Designing a minibinder for a Saccharopolyspora GAF domain-containing protein

The target is a GAF domain-containing protein from Saccharopolyspora, possibly just one domain of it: MWFDKTKEEIPQTMESMARAIHVERTLPNILARITSLAVELVPSCHYSGVLLVFEKEVVTAMASSTLVVETNHLQGQLKEGPCFDAAWEETSYRVVDMRTEKRWPHFIPGARQLGVGSMIGYQLYAEQDGIAALDLYSTQPYGFTSLCEQYGRILASHAAVALNCSSTEQIAELAR

The starting design is a 64-residue minibinder: MITLKEANELIKEENKKAAEKGLPAIPPFDAELLKNRKYIYIGENRYEVDPETGLLTPIEFIKL

Predicted structure:
Amino acid sequence: MWFDKTKEEIPQTMESMARAIHVERTLPNILARITSLAVELVPSCHYSGVLLVFEKEVVTAMASSTLVVETNHLQGQLKEGPCFDAAWEETSYRVVDMRTEKRWPHFIPGARQLGVGSMIGYQLYAEQDGIAALDLYSTQPYGFTSLCEQYGRILASHAAVALNCSSTEQIAELAR
Amino acid sequence: MITLKEANELIKEENKKAAEKGLPAIPPFDAELLKNRKYIYIGENRYEVDPETGLLTPIEFIKL
């Protein structure tokens, strides 16, 4: 799908995203739509997914590619990473350039070998039954501008609402 | 409160458990690596890093 930025503004893109997401009826389908929209609409976003920590284990609740599964697995094994930390720390983290990032010294080398150049993790959910983050990945350093970050935050807010409106059993089903 | 040395001993203990399950080891921290972290996670515990002293204060995890 092609978007011409000269024909759309952020409010119009927000409305489009909301309409596309609202059609979905189940939590997995909502998250699948959100990660798909991240790859389609966020410039330079090449992969997206949802990291979930459930019963003390990191699982991939949704993934646009196997790279997402691999980076979530790495973060879970290390107990370290932008998405892992964002989920636990009730915040978001942006890695502008994996080549110079110092905050996650055990994660970064592995992520670079997997081809990650930049990434953003957004907290989605932090309750007694689980914690979750939305992951955006670019293969390019400096892949995410401030506009990209705004689009990612809109998508994260939709995912957060979906998770917060879900039962513990629905959250548990994502961990299957 | 624990020191970096004590934290690395806890990491070492977690690595013994990981090895029994065939899982990879978590590398230790040194003082330079620790300066860039607000929190570190060892086992089921989160530790807040004091930026001035490098001392680590355990914080109760949200139960999951």
């Amino acid at each position: 799908m092609w978007f011409d930025k000269t024909k759309e503004e952020i409010p119009q893109t927000m409305e489009s995203m909301a309409r596309a997401i609202h059609v979905e009826r189940t939590l997995p389908n909502i998250l699948a739509r959100i990660t798909s929209l991240a790859v389609e609409l966020v410039p330079s976003c090449h992969y997206s997914g949802v990291l979930l920590v459930f019963e003390k284990e990191v699982v991939t609740a949704m993934a646009s590619s196997t790279l997402v599964v691999e980076t979530n697995h790495l973060q879970g094994q290390l107990k370290e990473g932008p998405c892992f930390d964002a989920a636990w720390e009730e915040t978001s983290y942006r890695v502008v350039d994996m080549r110079t990032e110092k905050r996650w010294p055990h994660f970064i080398p592995g992520a670079r070998q997997l081809g990650v150049g930049s990434m953003i993790g957004y907290q989605l959910y932090a309750e007694q039954d689980g914690i979750a983050a939305l992951d955006l990945y670019s293969t390019q350093p400096y892949g995410f501008t401030s506009l990209c970050e705004q689009y990612g935050r809109i998508l994260a807010s939709h995912a957060a609402v979906a998770l917060n409106c879900s039962s513990t059993e629905q959250i548990a089903e994502l961990a299957r | 409160m624990i020191t970096l040395k004590e934290a690395n001993e806890l990491i070492k203990e977690e690595n013994k458990k990981a090895a029994e399950k065939g899982l990879p080891a978590i590398p230790p921290f040194d003082a330079e690596l620790l300066k860039n972290r607000k929190y570190i996670y060892i086992g089921e515990n989160r530790y807040e890093v004091d930026p001035e002293t490098g001392l680590l204060t355990p914080i109760e995890f949200i139960k999951l």

The site combines the target's helical residues Q77, L78, F84, D85, W88 and E89 with loops carrying K56, E80 and K102 through H106. A126, E127, Q128 and I131 lie near W88. Every structure and outcome here comes from computation, and no binding has been measured. Each variant is built from the best design so far, called the reference, and compared with it.

1. What happens when the binder takes N36→L and E44→G together? The variant underperforms in silico and is dropped. In the reference, N36 on helix 2 rests against the target's K102 and R103, while loop residue E44 forms a salt bridge with target K56. Removing polar groups beside these positive charges may be costly, but the variant cannot be placed reliably, and neither mutation can be singled out.

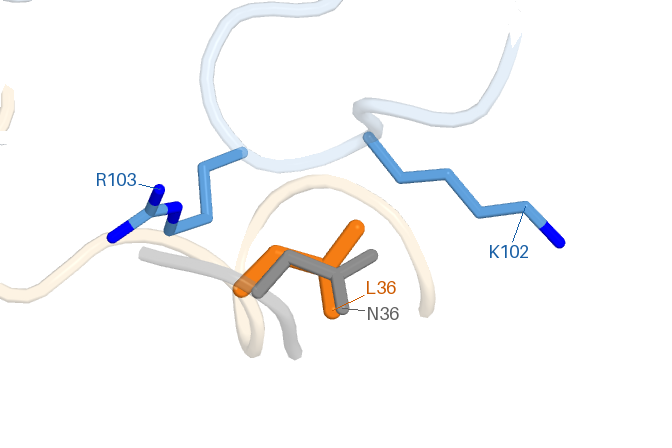
N36→L, with the old side chain in gray, the new one in orange and target K102 and R103 in blue. Dashes in these pictures mark polar contacts in a single prediction; the text counts only contacts that most of the models share.

2. How do Y41→V and I62→L fare? Predicted affinity is about the same, so the reference stays. Y41, on strand 1, lies against target F84 and W88 and hydrogen-bonds to E89, while loop residue I62 only grazes the target. Valine cannot supply that side-chain bond, and without a dependable model of the complex, the even result is unexplained.

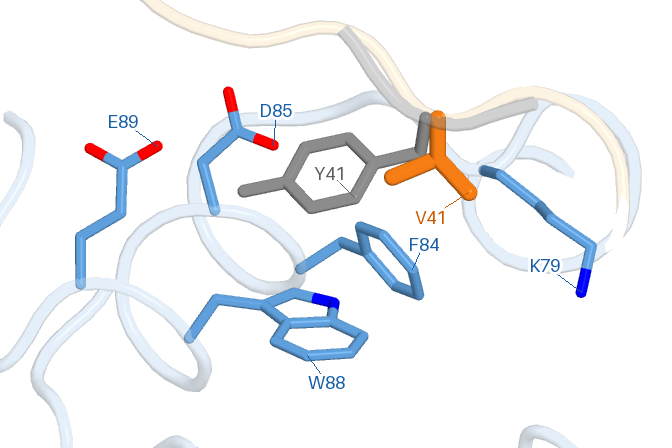
Y41→V near target F84, W88 and E89.

3. What does L33→Q do on helix 2? Predicted affinity is far higher, and this variant becomes the reference. Glutamine touches target P105, as leucine did. The differences lie nearby: binder F29 now reaches P105 too, while binder R37 loses its salt bridge to E80 and its packing against R103. The flexible glutamine may let F29 settle against the proline, a good partner for aromatic rings.

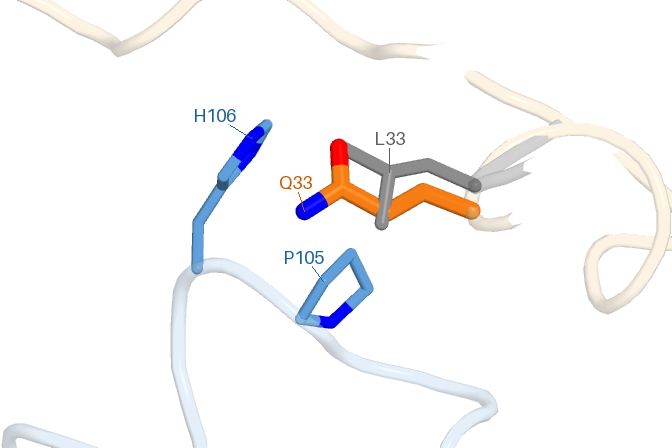
L33→Q beside target P105 and H106.

4. And Q33→Y, at the same position? It underperforms by a wide margin in silico, so glutamine stays. No trustworthy binding arrangement emerges. A bulky ring may fit poorly where glutamine meets target P105.

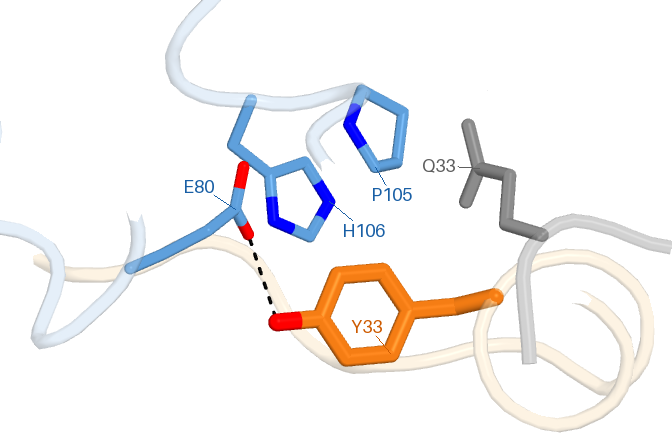
Q33→Y with target E80, P105 and H106.

5. Does P28→Y make a difference? The modelled interface holds steady, and proline is retained. Either residue at this loop position hydrogen-bonds to target H106 through its own backbone, which probably explains why the side chain matters little.

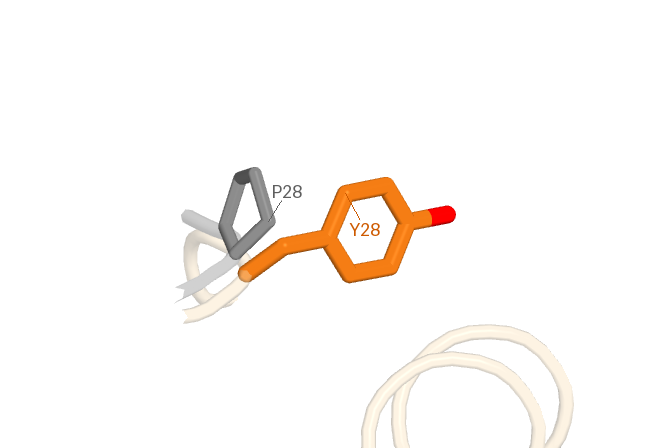
P28→Y, with no target residue close enough to draw.

6. What about Y39→N on strand 1? The modelled interface improves, and the mutation is carried forward. Tyrosine simply leans on target E89, whereas asparagine keeps that contact and adds a hydrogen bond. Its short amide seems well placed to donate to the carboxylate. Elsewhere, the backbone of binder G43 gains a bond to target K79, and binder L64 leaves W88.

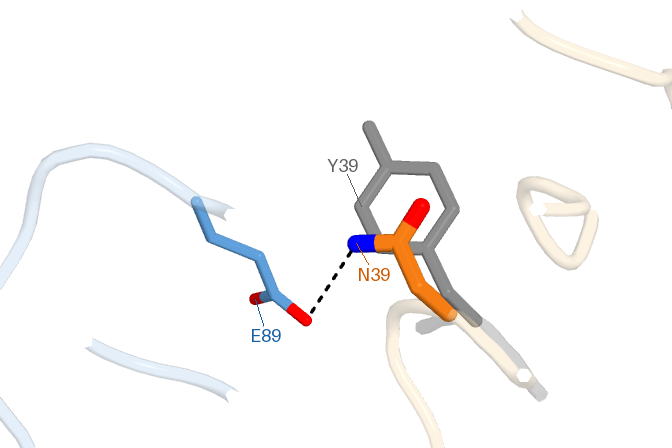
Y39→N next to target E89.

7. How does the binder's loop respond to F29→H? Predicted affinity is much lower, leaving the reference unchanged. Phenylalanine covers both target P105 and H106, but the smaller, more polar histidine reaches only H106. Binder R37 regains its salt bridge to E80 without rescuing the variant, which suggests that covering P105 matters more.

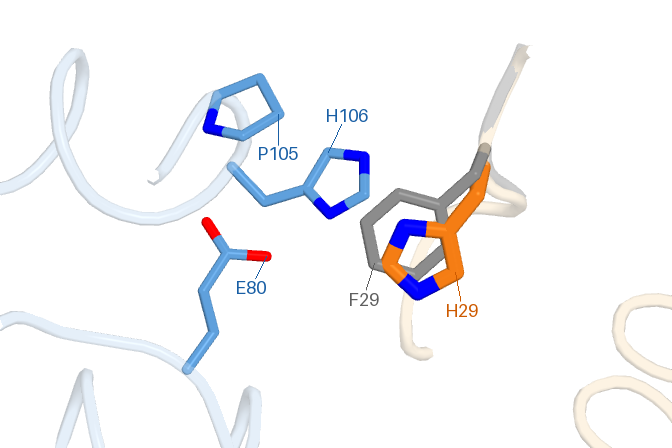
F29→H near target E80, P105 and H106.

8. What comes of P27→R in the same loop? The modelled interface deteriorates sharply, and proline stays. Arginine preserves the packing against target H106 and hydrogen-bonds to the backbone of P105. Its own backbone also bonds to H106, while binder P28 loses that bond. Proline's rigidity may hold a loop shape worth more than the added contacts.

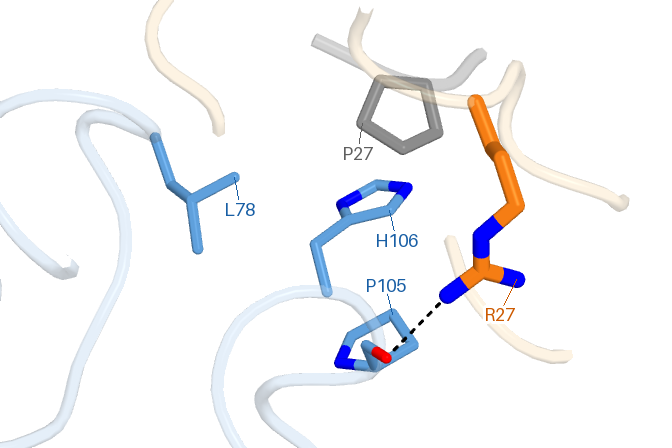
P27→R with target L78, P105 and H106.

9. Where does pairing F29→Y with K63→Y lead? The pair outperforms the reference in silico, and both mutations are kept. Y29 still covers target P105 and H106, and now also touches and hydrogen-bonds to E80. Near the binder's C-terminus, K63 only brushed target Q128, whereas Y63 nestles among W88, A126, E127, Q128 and I131 and bonds to the backbone of A126. Each tyrosine offers a ring for packing and a hydroxyl for bonding, so either or both could be responsible.

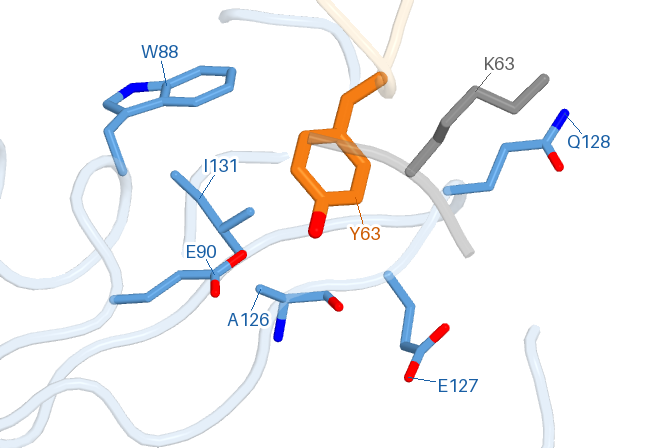
K63→Y among target W88, A126, E127, Q128 and I131, with the old binder laid onto the new pose.

10. What is the effect of Y29→Q? Predicted affinity is far lower, so tyrosine remains. Glutamine loses target E80 and P105 and scarcely reaches H106. Along the loop, binder I26 comes away from Q77 and L78, and binder P28 loses its bond to H106. The ring appears to anchor this stretch in a way a flexible amide cannot.

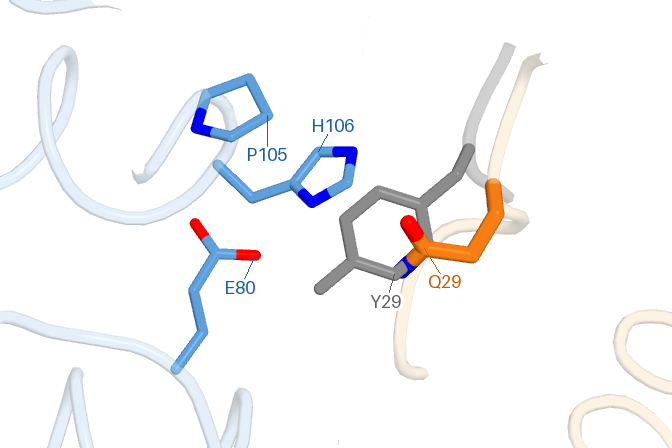
Y29→Q beside target E80, P105 and H106.

11. How about Y29→T together with R37→H? This variant underperforms heavily in silico and is set aside. Besides removing the tyrosine ring, it replaces a loop arginine that touches target E80, forms a salt bridge with D85 and bonds to the backbone of R103. Histidine is shorter and mostly neutral, so it probably suits this acidic patch less well. The complex cannot be modelled with confidence, however, and the two effects cannot be separated.

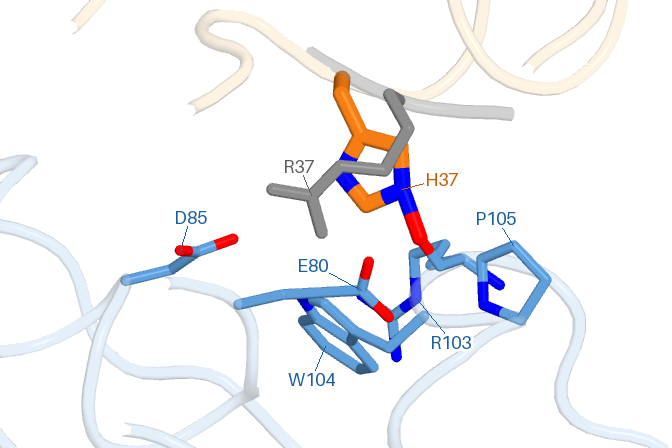
R37→H near target E80, D85 and R103.

12. What do P27→A and Q33→M do in combination? The modelled interface deteriorates greatly, and neither is kept. A27 trades proline's packing against target H106 for a backbone bond, while M33 touches H106 as well as P105. Binder P28 loses its bond to H106, and binder Y29 slips off P105. These losses echo P27→R and F29→H, though either mutation could cause them.

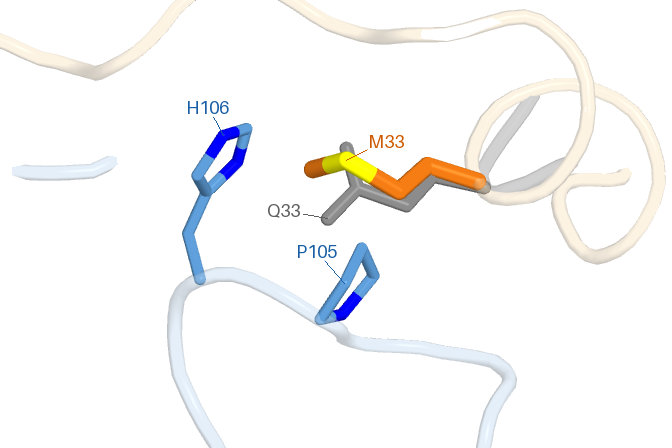
Q33→M next to target P105 and H106.

13. How does I26→W play out? Predicted affinity ends up much lower, and the reference stands. In this loop position, isoleucine sits against Q77 and L78 on a target helix. Tryptophan gives up that packing for a hydrogen bond to the Q77 backbone, suggesting that its large ring cannot settle where the compact, branched side chain does.

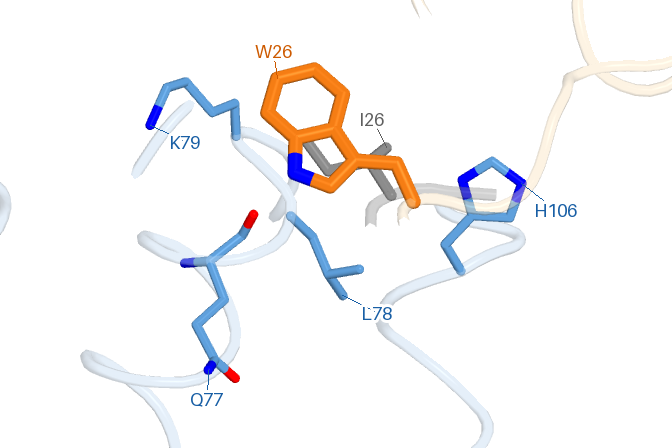
I26→W with target Q77, L78, K79 and H106.

14. What follows from N39→Q? The variant falls far short of the reference in silico, so asparagine stays. Glutamine still touches target E89 but no longer hydrogen-bonds to it, and binder Y41 and R46 lose their packing against E89 too. One extra methylene probably misplaces the amide and unsettles its neighbors.

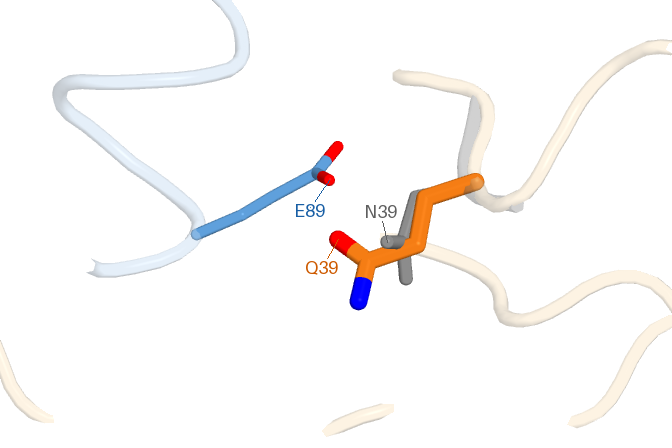
N39→Q beside target E89.

15. What does L64→F change at the binder's C-terminus? Predicted affinity is essentially level, and leucine is retained. Leucine touches target K56, while phenylalanine lies against W88, G130 and I131. That hydrophobic contact may be offset elsewhere, since binder I26 stops packing against Q77 and binder Y41 against E89.

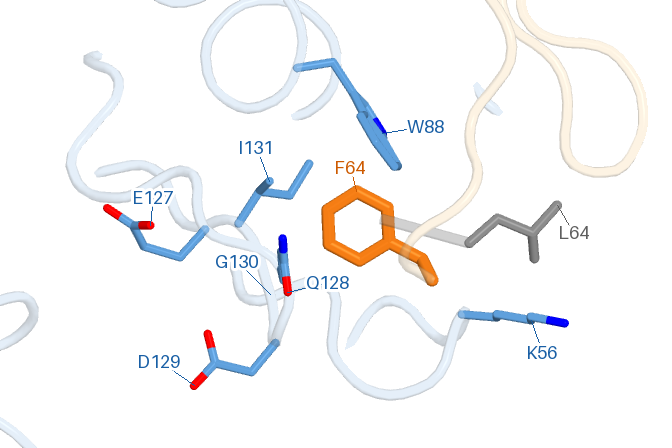
L64→F near target K56, W88, G130 and I131, with the old binder laid onto the new pose.

16. And P28→A? It performs about as well as the reference in silico and is not adopted. The backbone bond to target H106 survives, as it did with tyrosine, again suggesting that this position works through its main chain. Binder F61 loses contact with W88 and binder Y63 with Q128, at no evident cost.

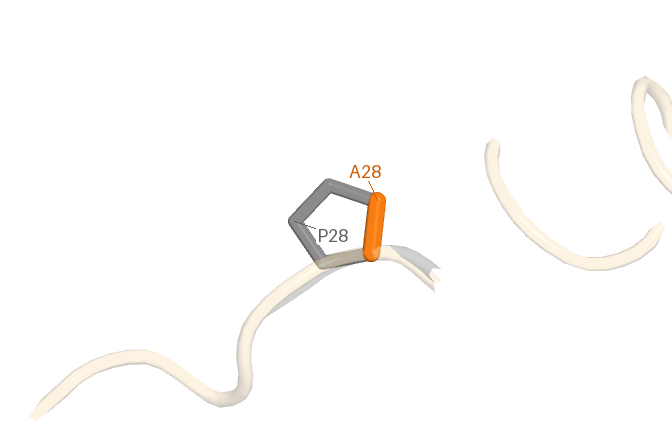
P28→A, with no target residue near enough to be shown.

The best design carries L33→Q, Y39→N, F29→Y and K63→Y. Its interface is confidently modelled, and its predicted affinity is far higher than that of the starting design.

Its sequence is: MITLKEANELIKEENKKAAEKGLPAIPPYDAEQLKNRKNIYIGENRYEVDPETGLLTPIEFIYL

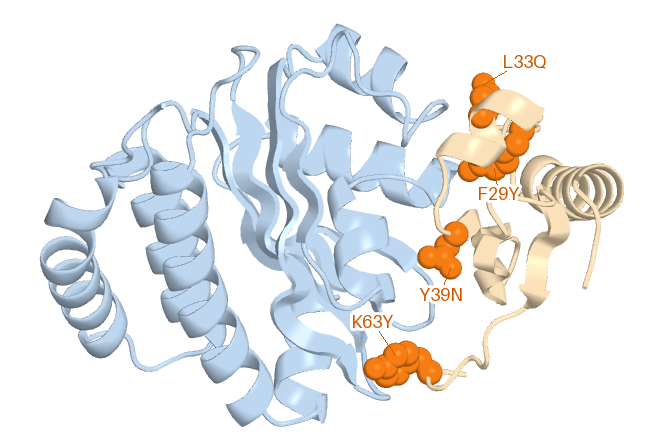
The final complex, with the target in pale blue, the binder in pale orange and the side chains that differ from the start as orange spheres.

What does this target want from a binder? Around its P105 and H106, the predictions favor a six-membered aromatic ring at binder position 29, with tyrosine also reaching E80, supported by proline at 27 and glutamine at 33. They favor a compact hydrophobic residue at 26 against target Q77 and L78, and a short amide at 39 that bonds to E89. The best model also pairs binder R37 with target D85 and sets binder Y41 and Y63 against W88, although none of these positions is tested alone.

Binder positions 28 and 64 tolerate the substitutions tried. The predictions argue against bulky rings at 26 or 33, histidine or glutamine at 29, arginine at 27 and a longer amide at 39. Around target L78 and H106, they favor preserving the fit of the binder's loop over adding hydrogen bonds that disturb it.